# Fitting a Nanobody to a MaoC-Like Domain

The nanobody in this study covers a patch of an actinomycete MaoC-like domain-containing protein where an exposed β-strand lies beside proline-containing loops and short helical stretches. The structures and binding outcomes described here all come from computation, not from measurement.

Target sequence: MTTSPRSQAASAPPPGPVVLDVTPDLVARWADVVDDHNPLHLDPQFAAGTPFGAPIAHGSLVFALACDAAQAAGAGDGTLAVRFTAPVPVGSRLVVGTGPDGAPDVRCGADQPVRVTLTRRSTS

Starting nanobody: QVQLQESGGGLVQAGGSLRLSCAASGNLDDIDEVGWYRQAPGKEREFVAAIMYLGNTYYADSVKGRFTISRDNAKNTVYLQMNSLKPEDTAVYYCASEFGSYWGQGTQVTVSS

Predicted structure:
């Protein structure tokens, strides 16, 4: 008796949310790419003296992740606006899905650290 | 593009108050997270306070209860109200956006005993 769903390839399900770990190594590599080595992002001792308790991701990294998600969802020619509503601590896990209007929906644990607005091209 | 300019620094006696302003040139709708940092001579730069797009605020322990960060989107400006100032608050104060990716030029605060 065999129960295999191998025949369902023609009606593939929609893409699921993307999961990304915001590791210290990822943030360190991003700091080199954008030439931004602020200790708030990189130095655990500095960050422990802040209310964040740990280093936090660059805003530009979070923005880049939202852009990647929008492109993967077929909205890469639109305009994204990212509004920071909470910090993203290094060591966090981001879950990036799609909201009801097609914009990326970025979550970090119980929080939504960013509000993302997508404006699609209307002409051209 | 965002350019940040601090103002409101000066000399004040211990126990006094100052209000710092951080004005962004350009459209007010482009101000997201704004933080205040300070650096005293011979010391490392330290975090003071931050305010998020929706108004959530964060404070260093050393300033909690004495400093208040706020934003006025109509004036394209973020404020740091500093009360009960101590000589230890003497520093150059910087505003920054995107968690320290863009910085103003700084304003001096000197608290005399």

Residues are numbered sequentially along each chain, not by an antibody scheme. At the outset, the binder's CDR1 and CDR2 loops lie along the target strand at Arg83 and Phe84, while CDR3 reaches target His41. Each variant is made from, and compared with, the current lead, initially the starting nanobody.

## Y53W and L54T

Binder Tyr53 rests on target Arg83 and shares a backbone hydrogen bond with Phe84; binder Leu54 meets target Thr85 and Arg115. From what the model says, Y53W with L54T likely diminishes binding sharply. No reliable pose emerges, perhaps because a bulkier ring and a β-branched neighbor disturb the loop's pairing with the strand.

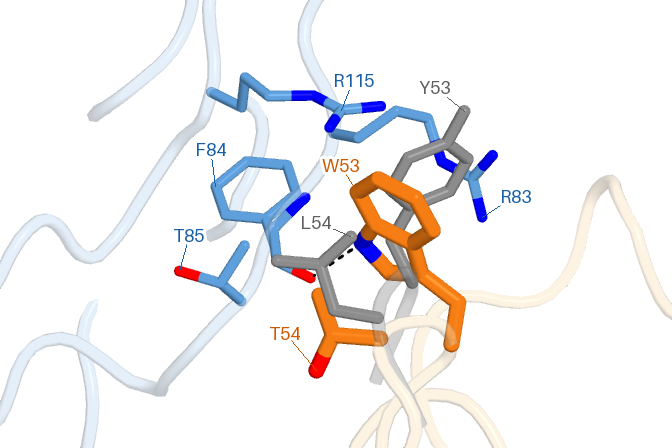
Y53W and L54T near target Arg83, Phe84, Thr85 and Arg115, with old side chains gray, new ones orange and target residues blue. Here and below, any dashes link polar atoms that lie close in one sampled model; some don't hold up in repeat predictions, and the text doesn't count them.

## D29K and D32W

Binder Asp29 has no lasting contact, while Asp32 lies against target Arg83 and Phe84, forming a salt bridge with the arginine. All told, this variant is predicted to bind much more weakly. Its placement is uncertain. Removing two negative charges and adding a positive one near an arginine is plausibly unfavorable, as is tryptophan's bulk.

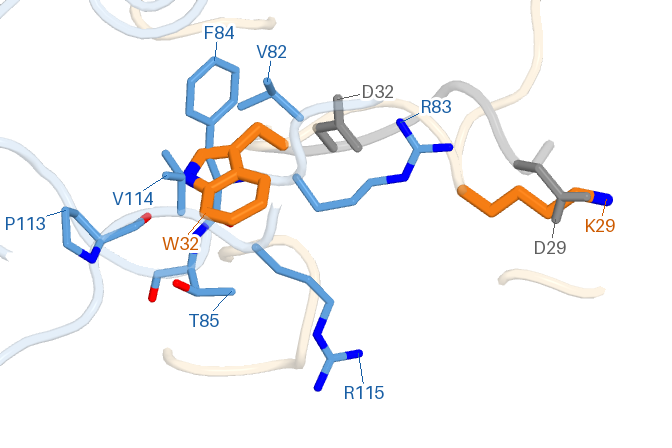
D32W and D29K, overlaid on the lead's pose, with target Val82, Arg83 and Phe84.

## Y58K and Y59W

Binder Tyr58 contacts target Pro51, Phe52 and Pro87, and Tyr59 grazes Pro51. Predicted binding, given Y58K and Y59W, drops steeply. The model settles on no arrangement. Lysine is probably a poor replacement for a flat ring among prolines, although Trp59 may share the blame.

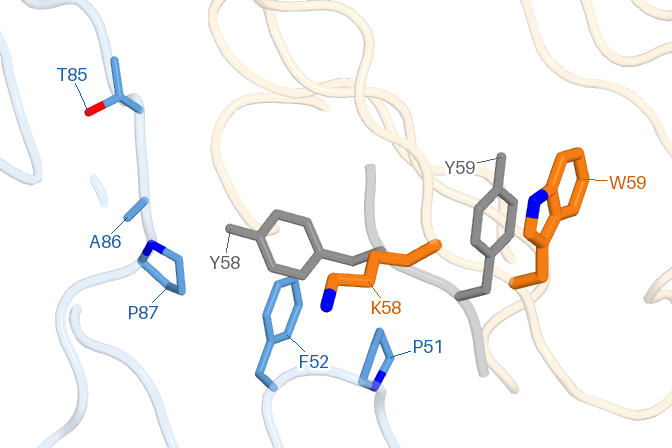
Y58K and Y59W beside target Pro51, Phe52 and Pro87.

## D32Y and Y53W

Binder Asp32 and Tyr53 both touch target Arg83 and Phe84. The model suggests that this pair of substitutions greatly weakens binding. It finds no dependable pose, possibly because two enlarged side chains crowd one stretch of strand.

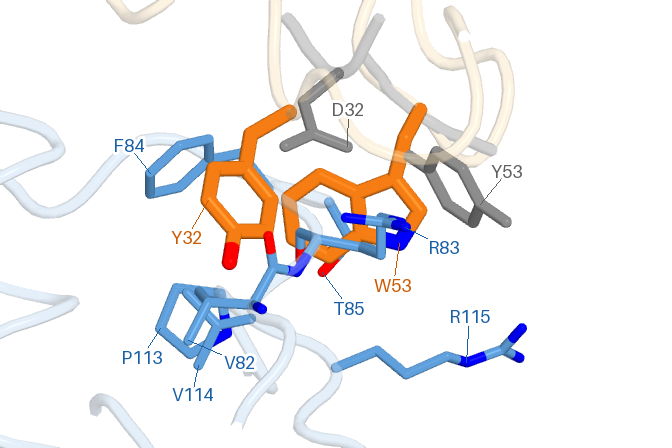
D32Y and Y53W, overlaid on the lead's pose, with target Arg83, Phe84 and Thr85.

## Y53S and N56E

Binder Tyr53 covers target Arg83, and Asn56 only brushes Thr85. Overall, the variant is expected to bind more weakly. Its pose is unresolved. Serine may give up useful ring contact with the arginine, but the glutamate's effect cannot be separated.

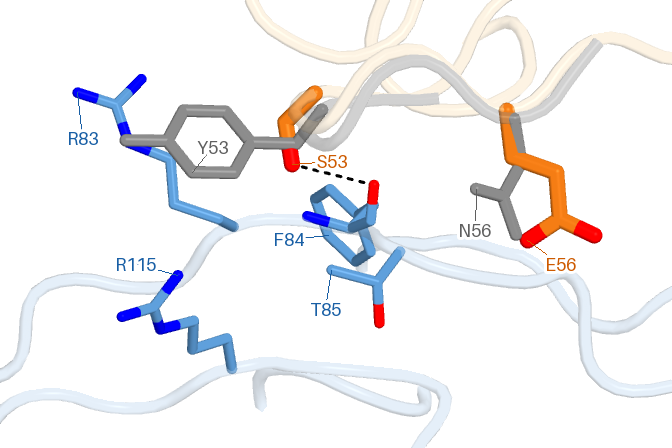
Y53S and N56E near target Arg83, Phe84 and Thr85.

## D32N, L54N and E98D

Binder Asp32 pairs with target Arg83, Leu54 touches Thr85 and Arg115, and Glu98 leans on Phe84. Computed binding, given these three substitutions, rises substantially, and the variant becomes the current lead.

Asn32 loses the salt bridge but stays against target Arg83 and Phe84 and hydrogen-bonds to the backbone of Val82 and Phe84. Asn54 keeps only Thr85, and Asp98 still touches Phe84. An amide can both donate and accept hydrogen bonds, which suits an exposed strand edge. That is a likely source of the gain, though no substitution is isolated.

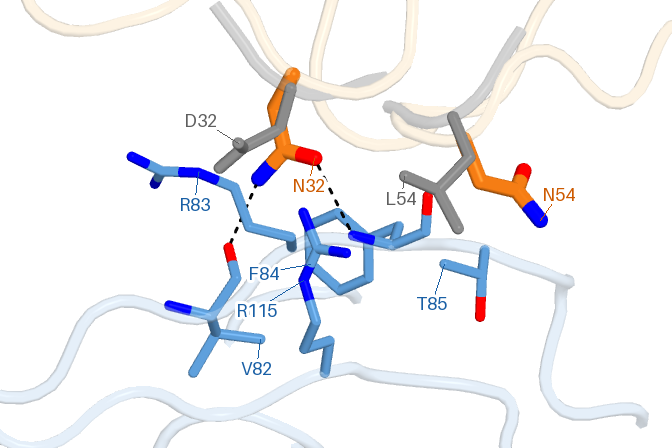
D32N and L54N with target Val82, Arg83, Phe84, Thr85 and Arg115.

## Y53S and N54T

Binder Tyr53 now touches target Arg115 as well as Arg83 and retains its backbone bond to Phe84; Asn54 meets Thr85. According to the model, these substitutions likely cut binding severely. No credible pose remains, again consistent with a role for the tyrosine ring, though Thr54 may also be unsuitable.

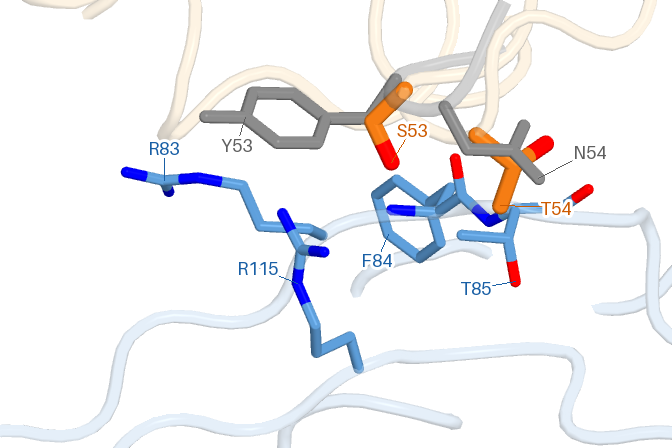
Y53S and N54T, overlaid on the lead's pose, with target Arg83, Thr85 and Arg115.

## N54L and G100N

Binder Asn54 sits against target Thr85, and Gly100 hardly reaches Asn38. On balance, this variant is predicted to bind more strongly, and it becomes the current lead.

The restored Leu54 still touches Thr85, while Asn100 contacts and hydrogen-bonds to target Asn38. Binder Met52 gains target Phe52 and Pro87, and binder Asn56 loses a hydrogen bond to the Thr85 backbone. Adding a polar partner where glycine offers no side chain probably helps, though leucine may contribute too.

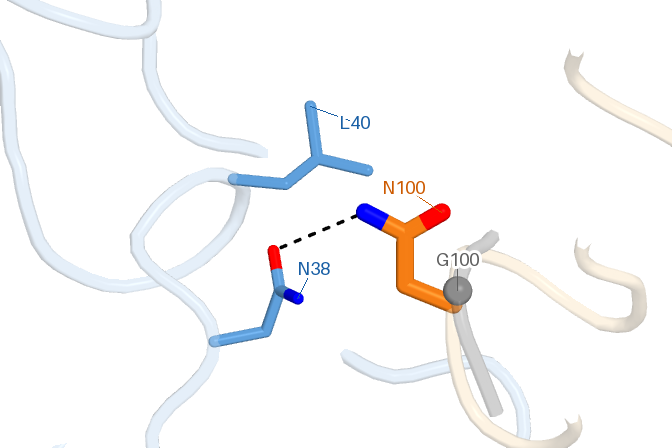
G100N beside target Asn38 and Leu40.

## A50S, L54F and F99G

Binder Ala50 skims target Phe52, and Leu54 touches Thr85. Binder Phe99 nestles among target Ile56, Phe84 and Pro87, its backbone hydrogen-bonded to His41. Modelled binding, given all three substitutions, falls heavily.

Ser50 remains marginal, Phe54 spreads over target residues 83 to 85 and Arg115, and the Gly99 backbone bonds to target Asp36 instead. New hydrogen bonds appear elsewhere, while binder Glu33 and Met52 lose contacts. The gains apparently cannot repay the emptying of a hydrophobic pocket.

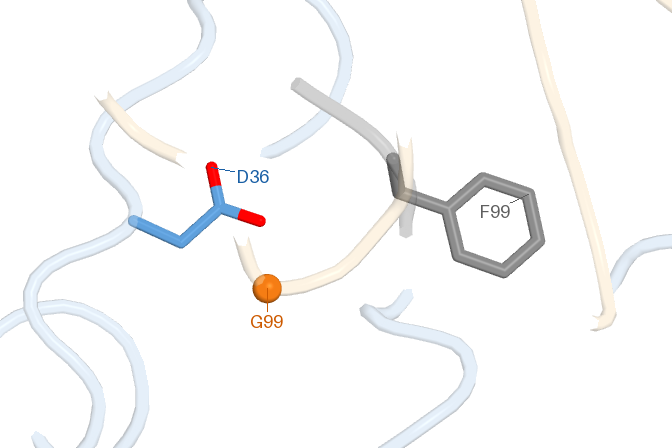
F99G near target Asp36, with the lead overlaid on the variant's pose.

## N32Y and Y58I

Binder Asn32 bonds to the target strand's backbone, and Tyr58 lies on target Pro51 and Phe52. The model indicates that this pair likely impairs binding greatly. The complex is poorly defined, perhaps because it gives up both an amide and a flat contact surface.

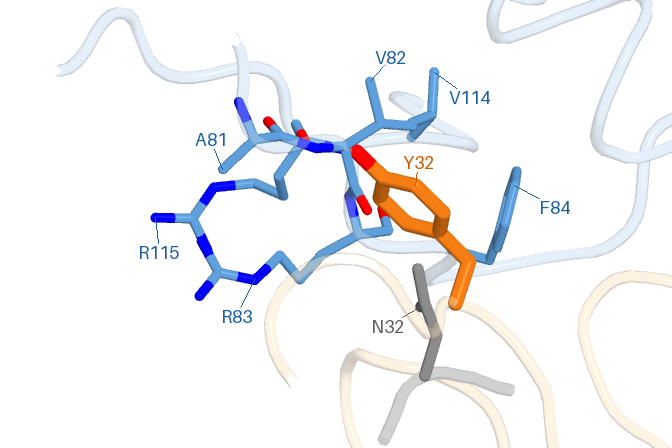
N32Y, overlaid on the lead's pose, with target Val82, Arg83 and Phe84.

## Y58A and S101D

Binder Tyr58 covers target Pro51 and Phe52, while Ser101 is just within reach of Asp36. Altogether, the variant is expected to bind far more weakly. No trustworthy pose is found. Alanine presumably leaves the nonpolar patch bare, and Asp101 may repel the target aspartate.

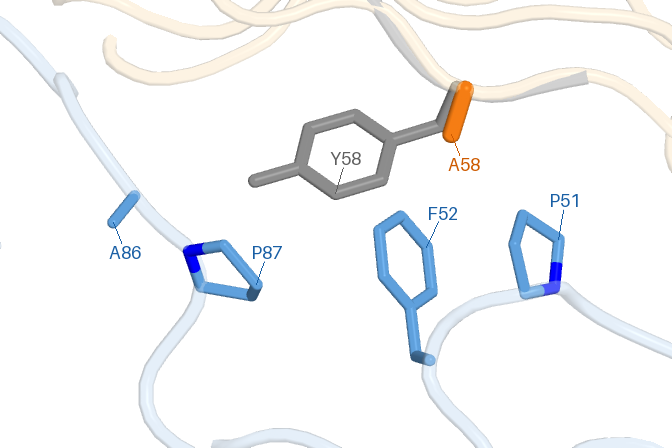
Y58A, overlaid on the lead's pose, with target Pro51, Phe52 and Pro87.

## N32Q, L54I and F99Y

Binder Asn32 holds the target strand, Leu54 meets Thr85, and Phe99 fills the pocket beside Ile56. Predicted binding, given these chemically conservative substitutions, drops markedly. The model cannot place the binder with confidence. A longer amide might miss the backbone, or a hydroxyl might not suit the pocket, but the cause is unresolved.

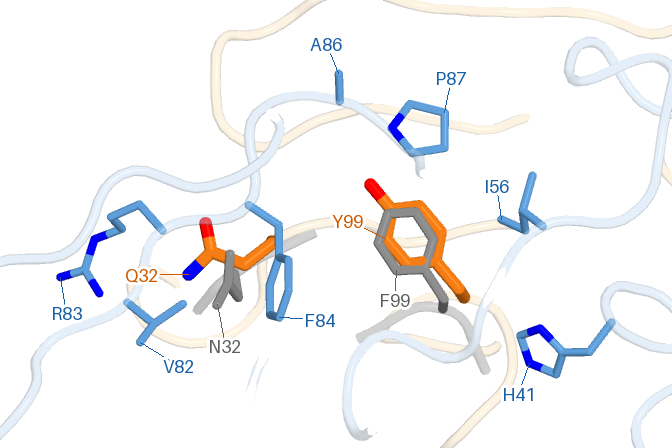
F99Y and N32Q with target His41, Ile56, Val82 and Phe84.

## N56R and Y58F

Binder Asn56 makes only glancing contact with target Thr85, and Tyr58 rests on Pro51 and Phe52. From what the model says, N56R with Y58F likely enhances binding, and both are carried into the current lead.

Arg56 forms a salt bridge with target Asp111. Phe58 keeps both ring contacts and adds target Pro87, while binder Met52 loses target Phe52 and Pro87. Arginine's reach and charge probably help, and the tyrosine hydroxyl appears dispensable, but the credit cannot be divided.

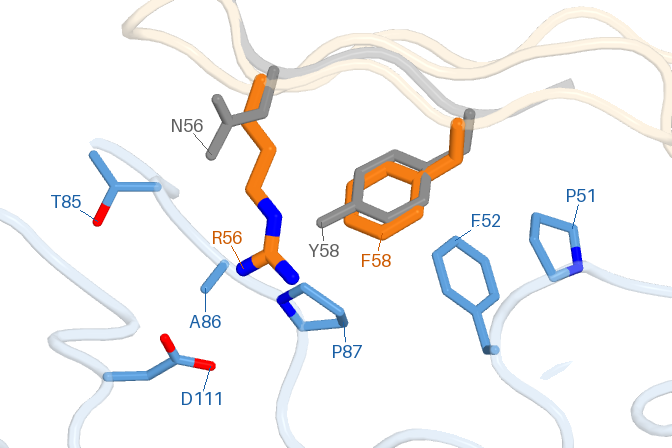
Y58F and N56R with target Pro51, Phe52, Pro87 and Asp111.

## Y53T, F58I and F99I

Binder Tyr53 lies on target Arg83, Phe58 on the Pro51 patch, and Phe99 against Ile56, Phe84 and Pro87. All told, the variant is predicted to bind much more weakly. It has no settled pose, suggesting that branched side chains cannot replace all three rings, even where they remain hydrophobic.

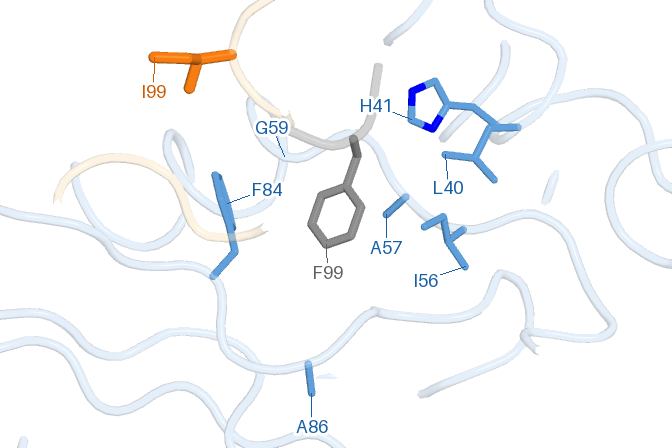
F99I, overlaid on the lead's pose, with target His41, Ile56 and Phe84.

## N32Y and L54W

Binder Asn32 bonds to target Val82 and Phe84, and Leu54 touches Thr85. Computed binding, given these substitutions, declines steeply. The pose is again uncertain; lost amide bonds and added bulk along the strand are both plausible causes.

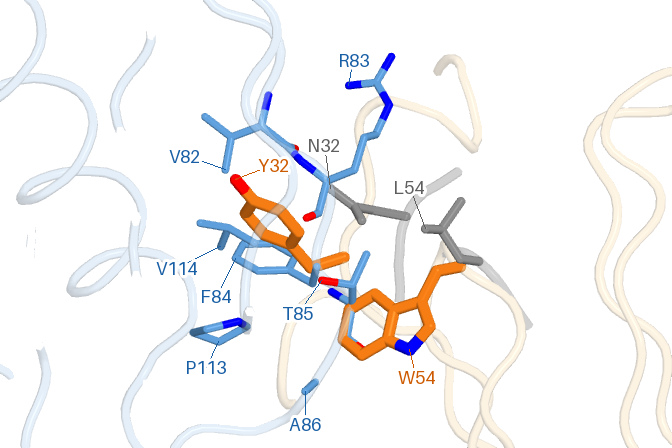
N32Y and L54W, overlaid on the lead's pose, with target Val82, Phe84 and Thr85.

## Y59V and F99R

Binder Tyr59 grazes target Pro51, while Phe99 occupies the hydrophobic pocket. The model suggests that this pair greatly diminishes binding.

Val59 stays peripheral, and Arg99 finds no lasting partner. Binder Phe47 and Trp103 gain contacts, but Glu33 leaves target Phe84, and both the Tyr53 backbone bond and the Arg56 salt bridge disappear. A charge excluded from the pocket probably shifts the whole binder.

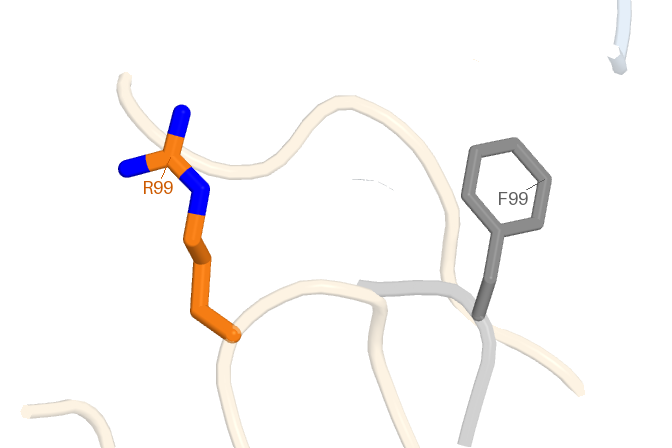
F99R, with the lead overlaid on the variant's pose and no target residue near enough to draw.

## R56W and F99V

Binder Arg56 pairs with target Asp111, and Phe99 contacts Ile56, Phe84 and Pro87. Overall, this variant is expected to bind far more weakly. No convincing pose results. Tryptophan cannot make the salt bridge, and valine likely underfills the pocket.

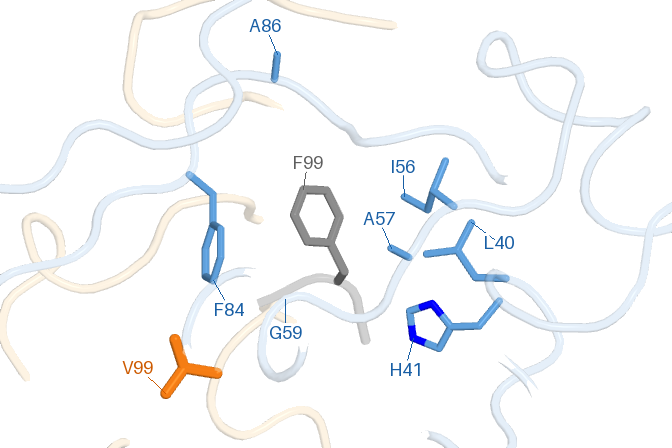
F99V, overlaid on the lead's pose, with target His41, Ile56 and Phe84.

## The design with D32N, N56R, Y58F, E98D and G100N

The N56R and Y58F variant is the best overall. It is predicted to bind far more strongly than the starting nanobody, through a confidently modelled interface.

Final nanobody: QVQLQESGGGLVQAGGSLRLSCAASGNLDDINEVGWYRQAPGKEREFVAAIMYLGRTFYADSVKGRFTISRDNAKNTVYLQMNSLKPEDTAVYYCASDFNSYWGQGTQVTVSS

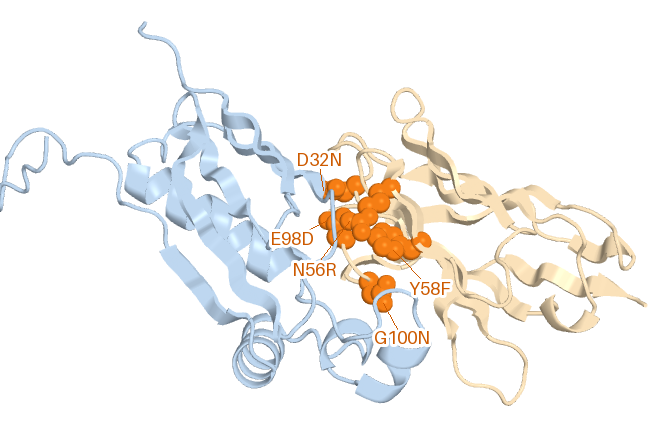
The complete complex, with the target pale blue, the binder pale orange and side chains that differ from the start as orange spheres.

## What the target wants from a binder

The predictions favor three aromatic anchors on the binder. Phe99 fills the pocket of target Ile56, Phe84 and Pro87. Phenylalanine or tyrosine at position 58 joins binder Phe47 over target Pro51 and Phe52. Tyr53 lies on target Arg83 while its backbone pairs with Phe84.

Around these, the predictions favor matched polar groups: binder Asn32 for the strand backbone, Asn100 for target Asn38, and Arg56 for target Asp111. Binder Asp30 supplies a salt bridge to target Arg83, Asp98 borders target Phe84, and position 54 accommodates leucine or asparagine.

The changes to avoid are large rings at binder positions 32 and 54, loss of the ring at 58, and replacement of Tyr53 or Phe99. Because every variant combines substitutions, these preferences remain inferences from the pattern of predictions.